# Reading a nanobody interface on FKBP14

A tryptophan set in a helix, with aromatic and aliphatic side chains for company, is the landmark of this site on mouse FKBP14, a peptidyl-prolyl cis-trans isomerase. The target is the protein's FKBP-type domain, and the binder is a 124-residue nanobody. Every structure and outcome here is a computed prediction, with nothing measured at the bench.

Target sequence: GDLMLVHYEGYLEKDGSLFHSTHKHNNGQPVWFTLGILEVLKGWDQGLKGMCVGEKRKLTVPPALGYGKEGKGKIPPESTLIFNIDLLEIR

Starting nanobody: EVQLVESGGGLVQPGGSLRLSCAASGFTFSTYNMGWFRQAPGQEREFVALISSILGLEDYSDSAKGRFTISRDNAKNTVYLQMNSLKPEDTGVYFCAARRTYRKRRLASGYEYWGQGTQVTVSS

Backbone model:
């Protein structure tokens, strides 16, 4: 239920390609989200529990906890994703 | 001044397709969840779809699921609604809307900014 402010980068595990970066693709702006309400991927809701302000965490998100069999945009079906997440603020 | 300007509406036959666009300005587009609502004459605004600001997660009403696709382009400050297999009951004014929060995302009352709407008419 916490409101979290993060920077993140997302990569395809298969080939290491970057599909999103808040630094590059979001005008350098971090993003807010609420943890635990499926506003984000299941892998984020599970993997970011207990994260502290100032912590950097790397998540490996299997397709079942990510975009699944359908994929999304640049992300192929059945993709494992790697996220580097920097927690800036909790409210 | 915040502006949301919809375009792409029109008259189309049943089974047809339309693509709506909504150009946004006056706020930090990339931090907002973006949604589409529609309103037929004499009815309340009805949730159609939302795309989240983070990770681009999509939510659809039951009537839109499988036929409509929401997408966004943060570089162009634009949200889109691709509408396929259109039916007469899809007729109405379609509104683009923006909200910061995700909780209760289908409720119109949570959206801070609204466009003026674009008319979609599905008729033989």
């Amino acid at each position: 239920g916490d409101l979290m402010l993060v920077h993140y980068e997302g990569y395809l595990e298969k080939d290491g390609s970057l599909f999103h970066s808040t630094h590059k693709h979001n005008n350098g702006q971090p993003v807010w989200f609420t943890l635990g309400i499926l506003e984000v991927l299941k892998g984020w809701d599970q993997g970011l529990k207990g994260m502290c302000v100032g912590e950097k965490r790397k998540l490996t998100v299997p397709p079942a906890l990510g975009y699944g069999k359908e994929g999304k945009g640049k992300i192929p079906p059945e993709s494992t994703l790697i996220f580097n997440i920097d927690l800036l603020e909790i409210r | 001044e915040v502006q949301l300007v919809e375009s792409g509406g029109g008259l189309v036959q049943p089974g047809g397709s339309l693509r709506l666009s909504c150009a946004a300005s006056g706020f930090t587009f990339s931090t907002y969840n973006m949604g589409w609502f529609r309103q037929a004459p004499g009815q309340e605004r009805e949730f159609v779809a939302l795309i989240s600001s983070i990770l681009g997660l999509e939510d659809y009403s039951d009537s839109a699921k499988g036929r409509f696709t929401i997408s966004r382009d943060n570089a162009k400050n634009t949200v889109y609604l691709q509408m396929n297999s259109l039916k007469p009951e899809d007729t109405g004014v379609y509104f683009c809307a923006a909200r910061r929060t995700y909780r209760k995302r289908r409720l119109a009352s949570g959206y801070e900014y609204w466009g003026q709407g674009t008319q979609v008419t599905v008729s033989s």

Residues are numbered sequentially along each chain, with no antibody numbering scheme. In the starting model, Ile54 and Leu55 of the binder's CDR2 loop meet that tryptophan, Trp44, and its hydrophobic neighbours. Nearby, binder Ser30, Glu58 and Tyr102 reach the target's Asn26, Lys72 and Glu39, respectively. Each mutant is made from the best design so far, the incumbent, and compared with it.

1. Problem: What does L55M/L57Y do in CDR2? Solution: The mutant is far inferior by the score. In the incumbent, Leu55 nestles among target Tyr8, Val40, Leu41, Trp44 and Phe83, while Leu57 rests on target Val40. With flexible methionine and bulky tyrosine in their places, the nanobody cannot be positioned reliably. A poorer shape match is plausible, but either substitution could be responsible.

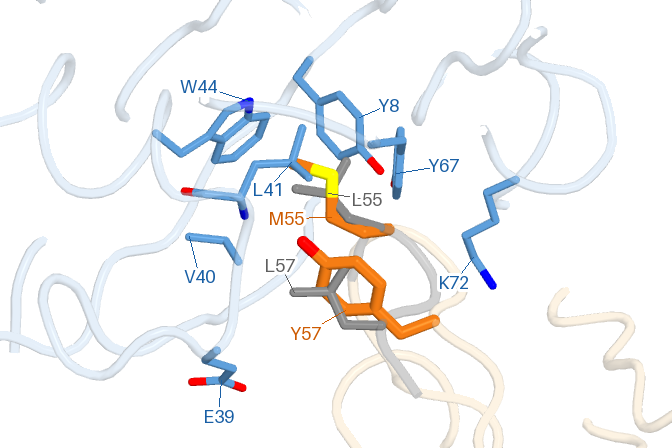
L55M/L57Y is shown near target Tyr8, Val40 and Trp44, with old side chains gray, new ones orange and target residues blue. Only one of the repeated predictions is pictured each time, with dashes for its possible hydrogen bonds; the text counts only contacts that most of the models share.

2. Problem: How does L55R/Y102R, which puts arginine in CDR2 and CDR3, fare? Solution: By the score it is far inferior. The binder gives up Leu55, with its hydrophobic contacts, and Tyr102, which lay against target Glu39, and no dependable pose emerges. Arginine might seem a natural partner for that glutamate, but burying a charge at position 55 is probably costly.

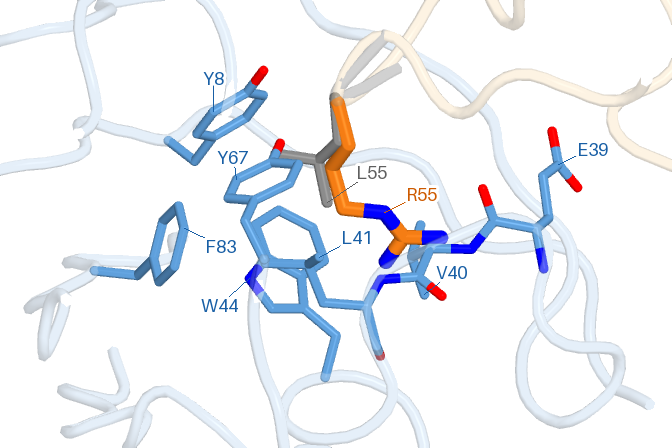
L55R is laid onto the earlier design's pose, among target Tyr8, Leu41, Trp44 and Phe83.

3. Problem: What follows from S30K/L55G, in CDR1 and CDR2? Solution: This mutant is also far inferior by the score. Binder Ser30 had a hydrogen bond to target Asn26, and Leu55 had a backbone hydrogen bond to target Tyr67 besides its side-chain contacts. The new placement is uncertain. Glycine could in principle keep a backbone bond, but it offers nothing to fill the leucine's space, which may matter more than the lysine does.

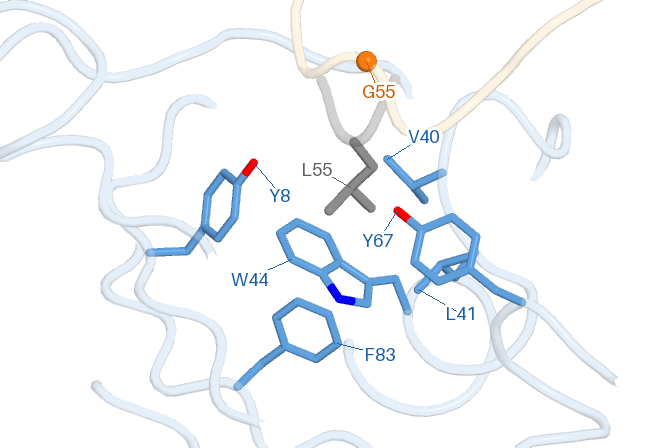
L55G is overlaid on the earlier design's pose, with target Val40, Trp44 and Tyr67.

4. Problem: What is the effect of N33G/R103K, in CDR1 and CDR3? Solution: The result is inferior by the score, so the starting design remains the incumbent. Binder Asn33 only grazed target Glu39, as Arg103 did target Ile37, yet the mutant has no trustworthy pose. Such light contacts do not explain the loss.

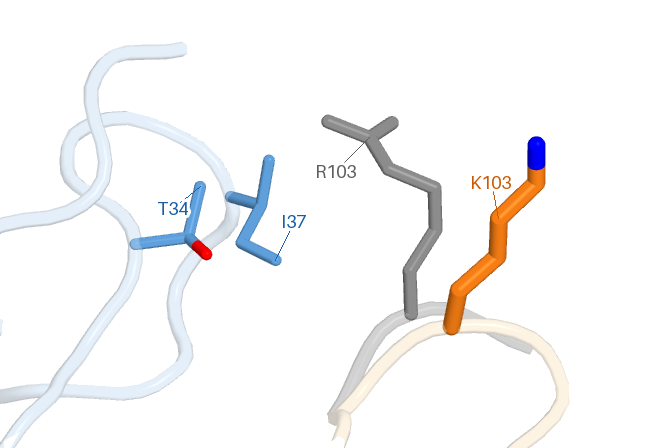
R103K is laid onto the earlier design's pose, beside target Thr34 and Ile37.

5. Problem: Where does S30Q/S52T, in CDR1 and CDR2, leave the design? Solution: It is far superior by the score and becomes the incumbent. Binder Gln30 trades the serine's hydrogen bond for glancing contact with target Asn26 and Asn27, and Thr52 brushes target Glu39 just as serine did. The visible gain is elsewhere: binder Tyr102 now leans on target Leu38 and hydrogen-bonds to its backbone. The pair may subtly reseat the loops, though neither substitution can be credited alone.

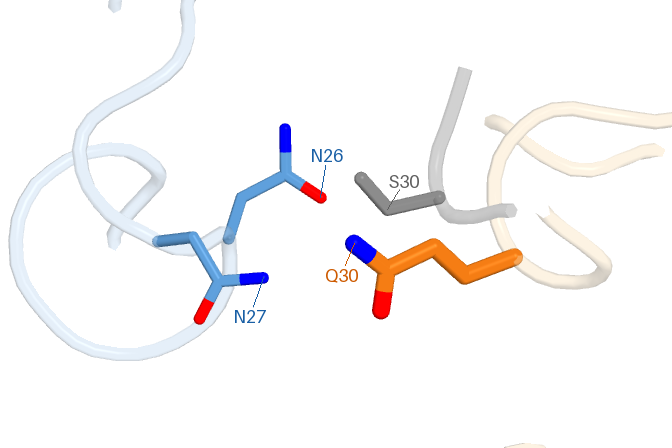
S30Q appears beside target Asn26 and Asn27.

6. Problem: What happens with I54W alone in CDR2? Solution: The mutant proves far inferior by the score. Binder Ile54 fitted among target Tyr8, Val31, Phe33, Val40 and Trp44, whereas tryptophan leaves the complex without a clear arrangement. Both side chains are hydrophobic, so the likely difficulty is the size and shape of the indole ring.

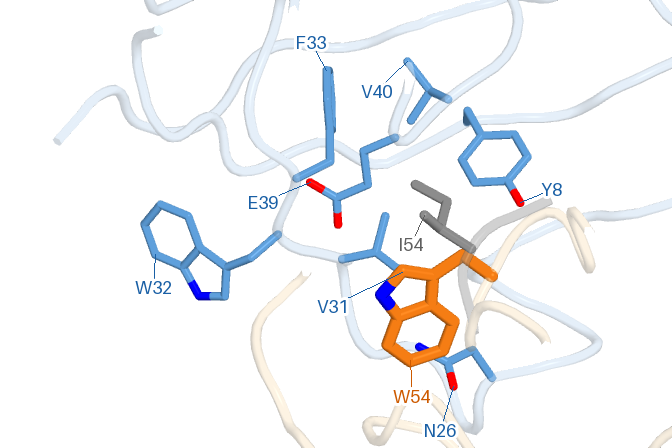
I54W is shown with target Tyr8, Val31, Phe33 and Val40.

7. Problem: How does the aromatic CDR2 pair I54F/L55W compare? Solution: It is far inferior by the score. Binder Ile54 and Leu55 shared target Tyr8, Val40 and Trp44, and their replacements yield no reliable pose. An aromatic site does not necessarily welcome more rings, and these two probably crowd it.

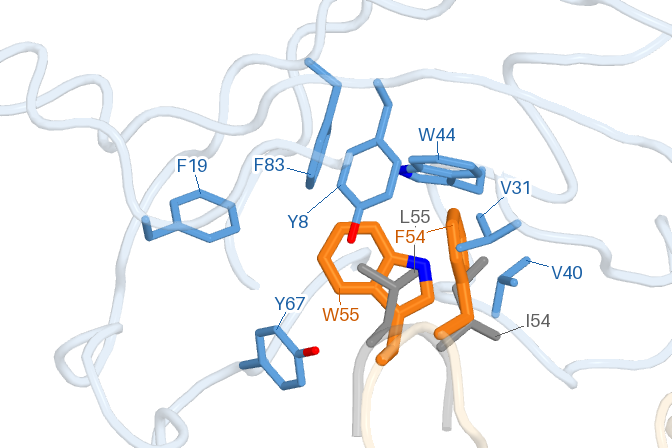
I54F/L55W is drawn among target Tyr8, Val40, Trp44 and Phe83.

8. Problem: What comes of I54V/Y102P, in CDR2 and CDR3? Solution: By the score, the mutant is far inferior. Valine shortens the binder's reach toward the hydrophobic cluster, and proline removes a tyrosine that lay along target Ile37, Leu38 and Glu39. The model no longer settles on a placement, and either loss could contribute.

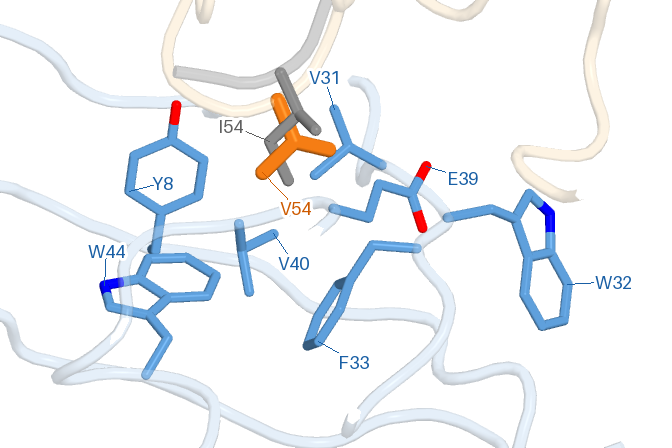
I54V is shown near target Val31, Phe33, Val40 and Trp44.

9. Problem: What about Q30G/Y102P, in CDR1 and CDR3? Solution: This too is far inferior by the score, with an uncertain pose. Binder Gln30 made only faint contact with target Asn26 and Asn27, while Tyr102 supplied both packing and a hydrogen bond. Proline, which also constrains the backbone, is the likelier culprit, although it is not tested alone.

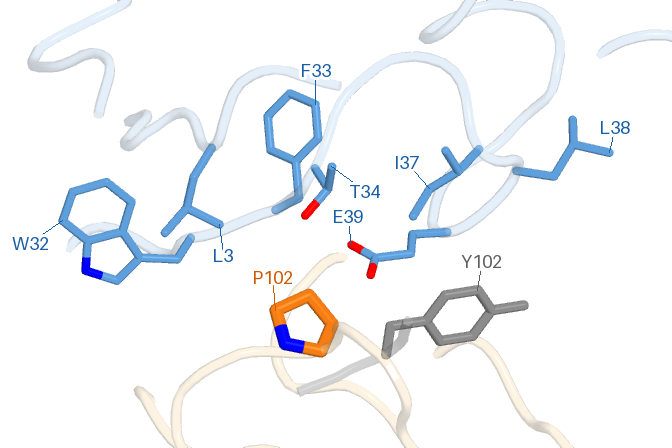
Y102P is drawn with target Phe33, Ile37, Leu38 and Glu39.

10. Problem: How does the design respond to T31N/G56Q, in CDR1 and CDR2? Solution: The mutant is superior by the score, and both substitutions carry forward. Binder Asn31 lightly meets target Asn26, where threonine had no lasting contact. Gln56 keeps the glycine's backbone hydrogen bond to target Lys72 and adds a side chain that lies against the lysine. That extra surface may explain the gain, but the two effects are not separated.

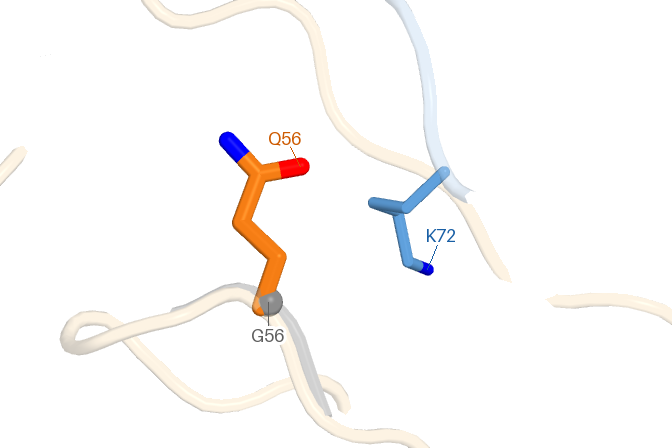
G56Q is shown next to target Lys72.

11. Problem: What does T52A/Y102L, in CDR2 and CDR3, bring? Solution: The outcome is far inferior by the score. Binder Thr52 only skimmed target Glu39, whereas Tyr102 covered the target loop from Ile37 to Glu39. No convincing pose remains. Leucine has neither the flat ring nor the hydroxyl of tyrosine, which may be the trouble, though alanine could share the blame.

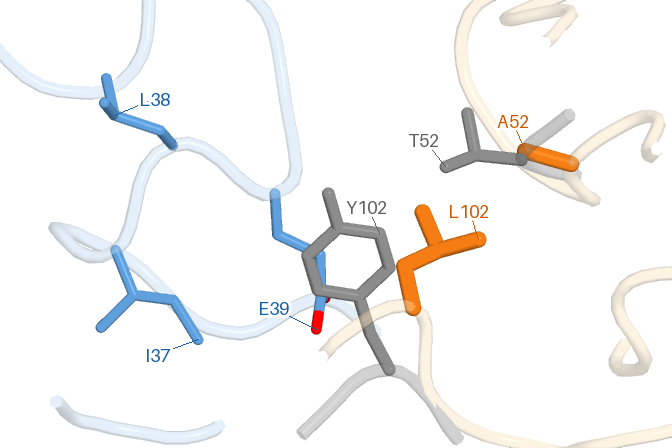
T52A/Y102L appears with target Ile37, Leu38 and Glu39.

12. Problem: How does T52H/Y102R perform at the same positions? Solution: It is far inferior by the score. Binder His52 makes fuller contact with target Glu39, and Thr101 picks up target Phe33, but Arg102 retains only a slight touch on target Ile37. The binder also loses the Gln56 packing against target Lys72 and a hydrogen bond to target Asn26 that Gln30 makes in the incumbent. The new contacts apparently cannot repay these losses.

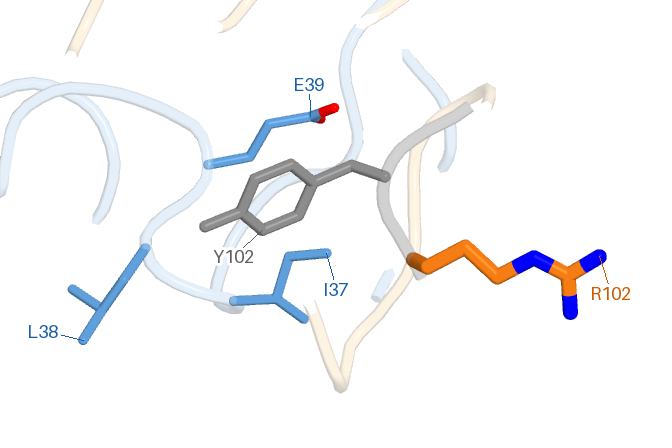
Y102R is shown alongside target Ile37, Leu38 and Glu39.

13. Problem: What does L57V do by itself in CDR2? Solution: Superior by the score, it becomes the incumbent. Binder Leu57 had come to touch target Val40, Leu41 and Tyr67, while valine sits against Glu39, Val40 and Leu41. Binder Thr52 now presses on target Glu39 and hydrogen-bonds to its backbone, and Arg103 bonds to the backbone of target Gly1. The shorter side chain may let CDR2 settle closer to the target loop.

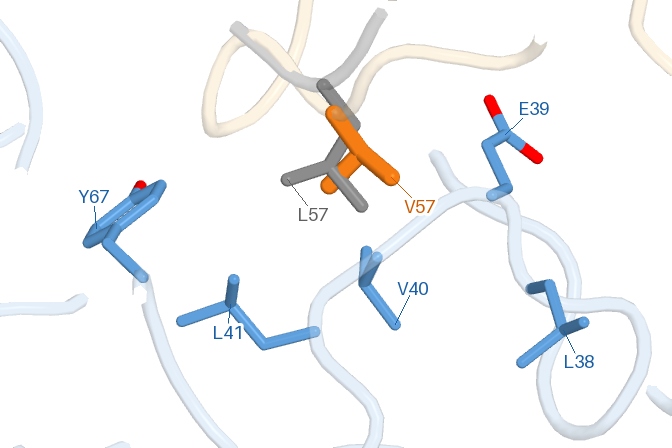
L57V is drawn with target Glu39, Val40, Leu41 and Tyr67.

14. Problem: Where does L55F, alone in CDR2, stand? Solution: It is inferior by the score. Phenylalanine keeps the leucine's hydrophobic partners and its backbone bond to target Tyr67. However, binder Ile54 loses contact with target Val31, and Val57 with target Leu41. The ring seems to fit at its neighbours' expense.

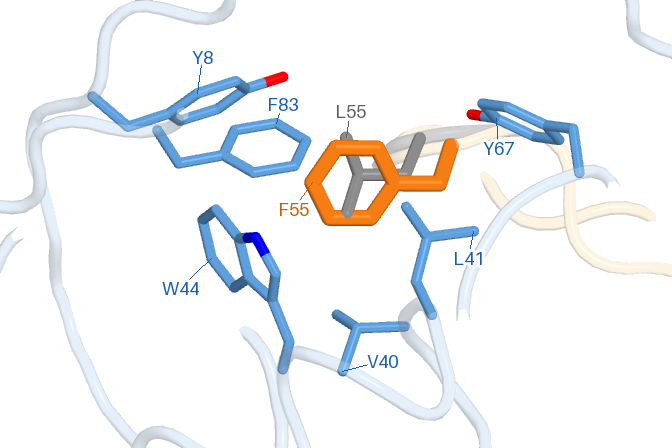
L55F is shown among target Tyr8, Leu41, Trp44 and Phe83.

15. Problem: What results from N33I/E58Q, in CDR1 and CDR2? Solution: The score marks it as far inferior. Binder Ile33 grazes target Glu39 much as asparagine did, but neutral Gln58 loses the salt bridge to target Lys72 and finds no steady partner. The missing charge is the likeliest cause, although an effect of Ile33 cannot be excluded.

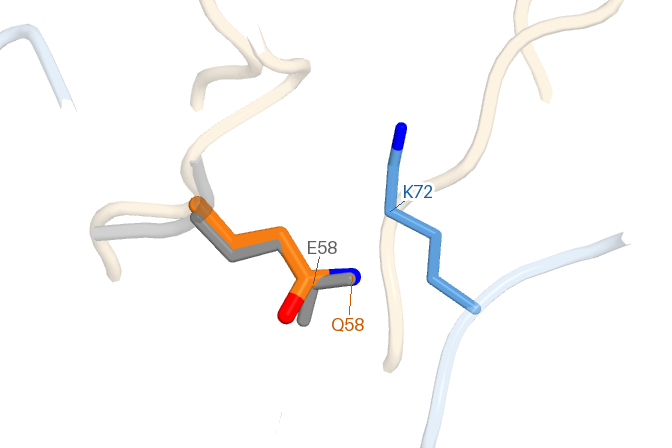
E58Q appears with target Lys72.

16. Problem: How does Y102F in CDR3 compare? Solution: The mutant is inferior by the score. Phe102 stays against target Glu39 and gains a backbone hydrogen bond to target Thr34, but gives up the tyrosine's contacts with Ile37 and Leu38. Binder Arg105 takes over the packing and hydrogen bond at target Leu38. Since only a hydroxyl is removed, that group probably helps hold the ring along this loop.

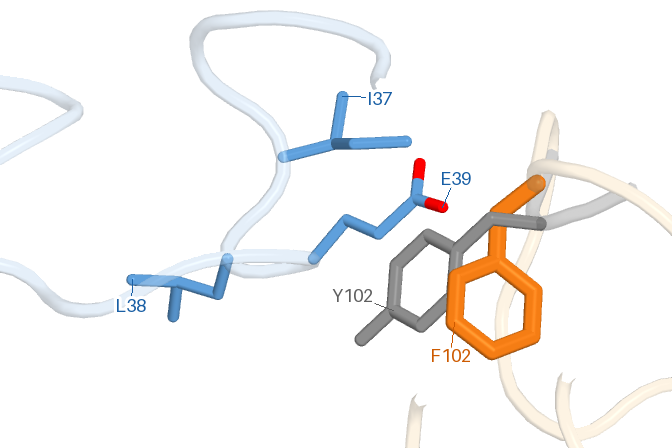
Y102F is drawn beside target Ile37, Leu38 and Glu39.

17. Problem: What is the effect of Q30S/I54N, in CDR1 and CDR2? Solution: It is far inferior by the score. Binder Ser30 lacks the glutamine's hydrogen bond to target Asn26. Asn54 forms hydrogen bonds with target Tyr8 and Glu39, but keeps only Val31 of the isoleucine's packing partners. The pose shifts: binder Leu55 and Gln56 find new contacts, while Leu55 leaves target Tyr8 and Val40 and Thr52 loses its bond to target Glu39. The polar contacts appear to be a poor exchange for hydrophobic fit.

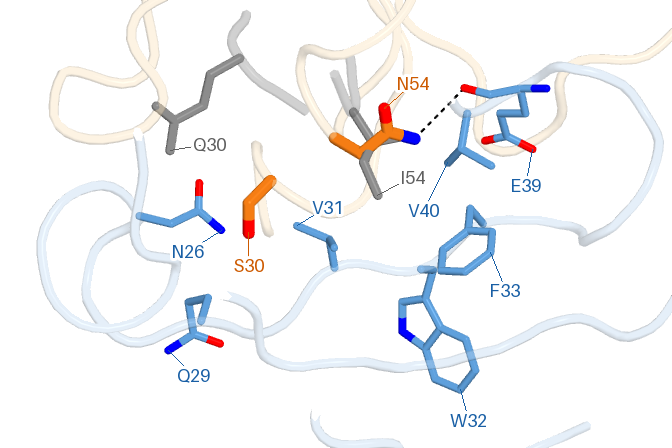
Q30S/I54N is shown with target Asn26, Val31, Phe33 and Glu39.

The best design overall is mutant 13, which carries S30Q/T31N/S52T/G56Q/L57V. It is far superior to the start by the score, and its interface is predicted with confidence.

Final nanobody: EVQLVESGGGLVQPGGSLRLSCAASGFTFQNYNMGWFRQAPGQEREFVALITSILQVEDYSDSAKGRFTISRDNAKNTVYLQMNSLKPEDTGVYFCAARRTYRKRRLASGYEYWGQGTQVTVSS

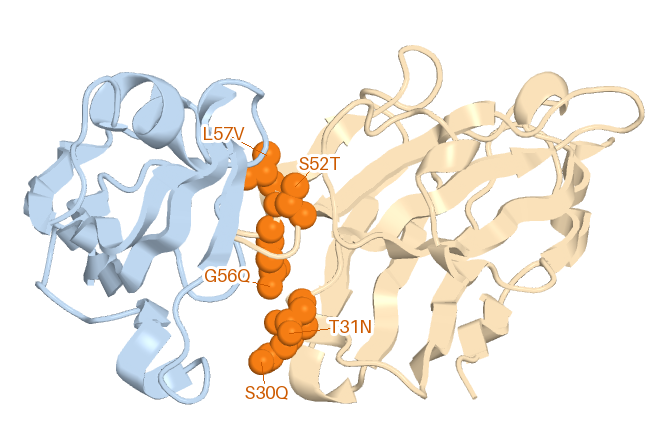
The whole final complex is shown with the target pale blue, the binder pale orange and the side chains that differ from the start as orange spheres.

What does FKBP14 want from a binder? At the centre, the predictions favor medium-sized, branched hydrophobic side chains: binder Ile54 and Leu55, seated against target Tyr8, Val40 and Trp44. Beside them, valine is preferred to leucine at binder position 57.

Around that core, the predictions favor tyrosine at binder position 102, with its ring along target Ile37 to Glu39 and a hydrogen bond to the Leu38 backbone. They also favor acidic Glu58, accompanied by Gln56, facing target Lys72. Binder Gln30 and Thr52 supply hydrogen bonds to target Asn26 and Glu39, although the evidence for positions 30, 52, 56 and 58 comes only from paired substitutions. Binder Arg103 adds a bond to the backbone of target Gly1.

For predicted binding, the changes to avoid are aromatic bulk at binder positions 54 and 55 and loss of the Tyr102 hydroxyl. The paired mutants also argue against polar, charged or very small residues in that hydrophobic core, and against neutralizing Glu58.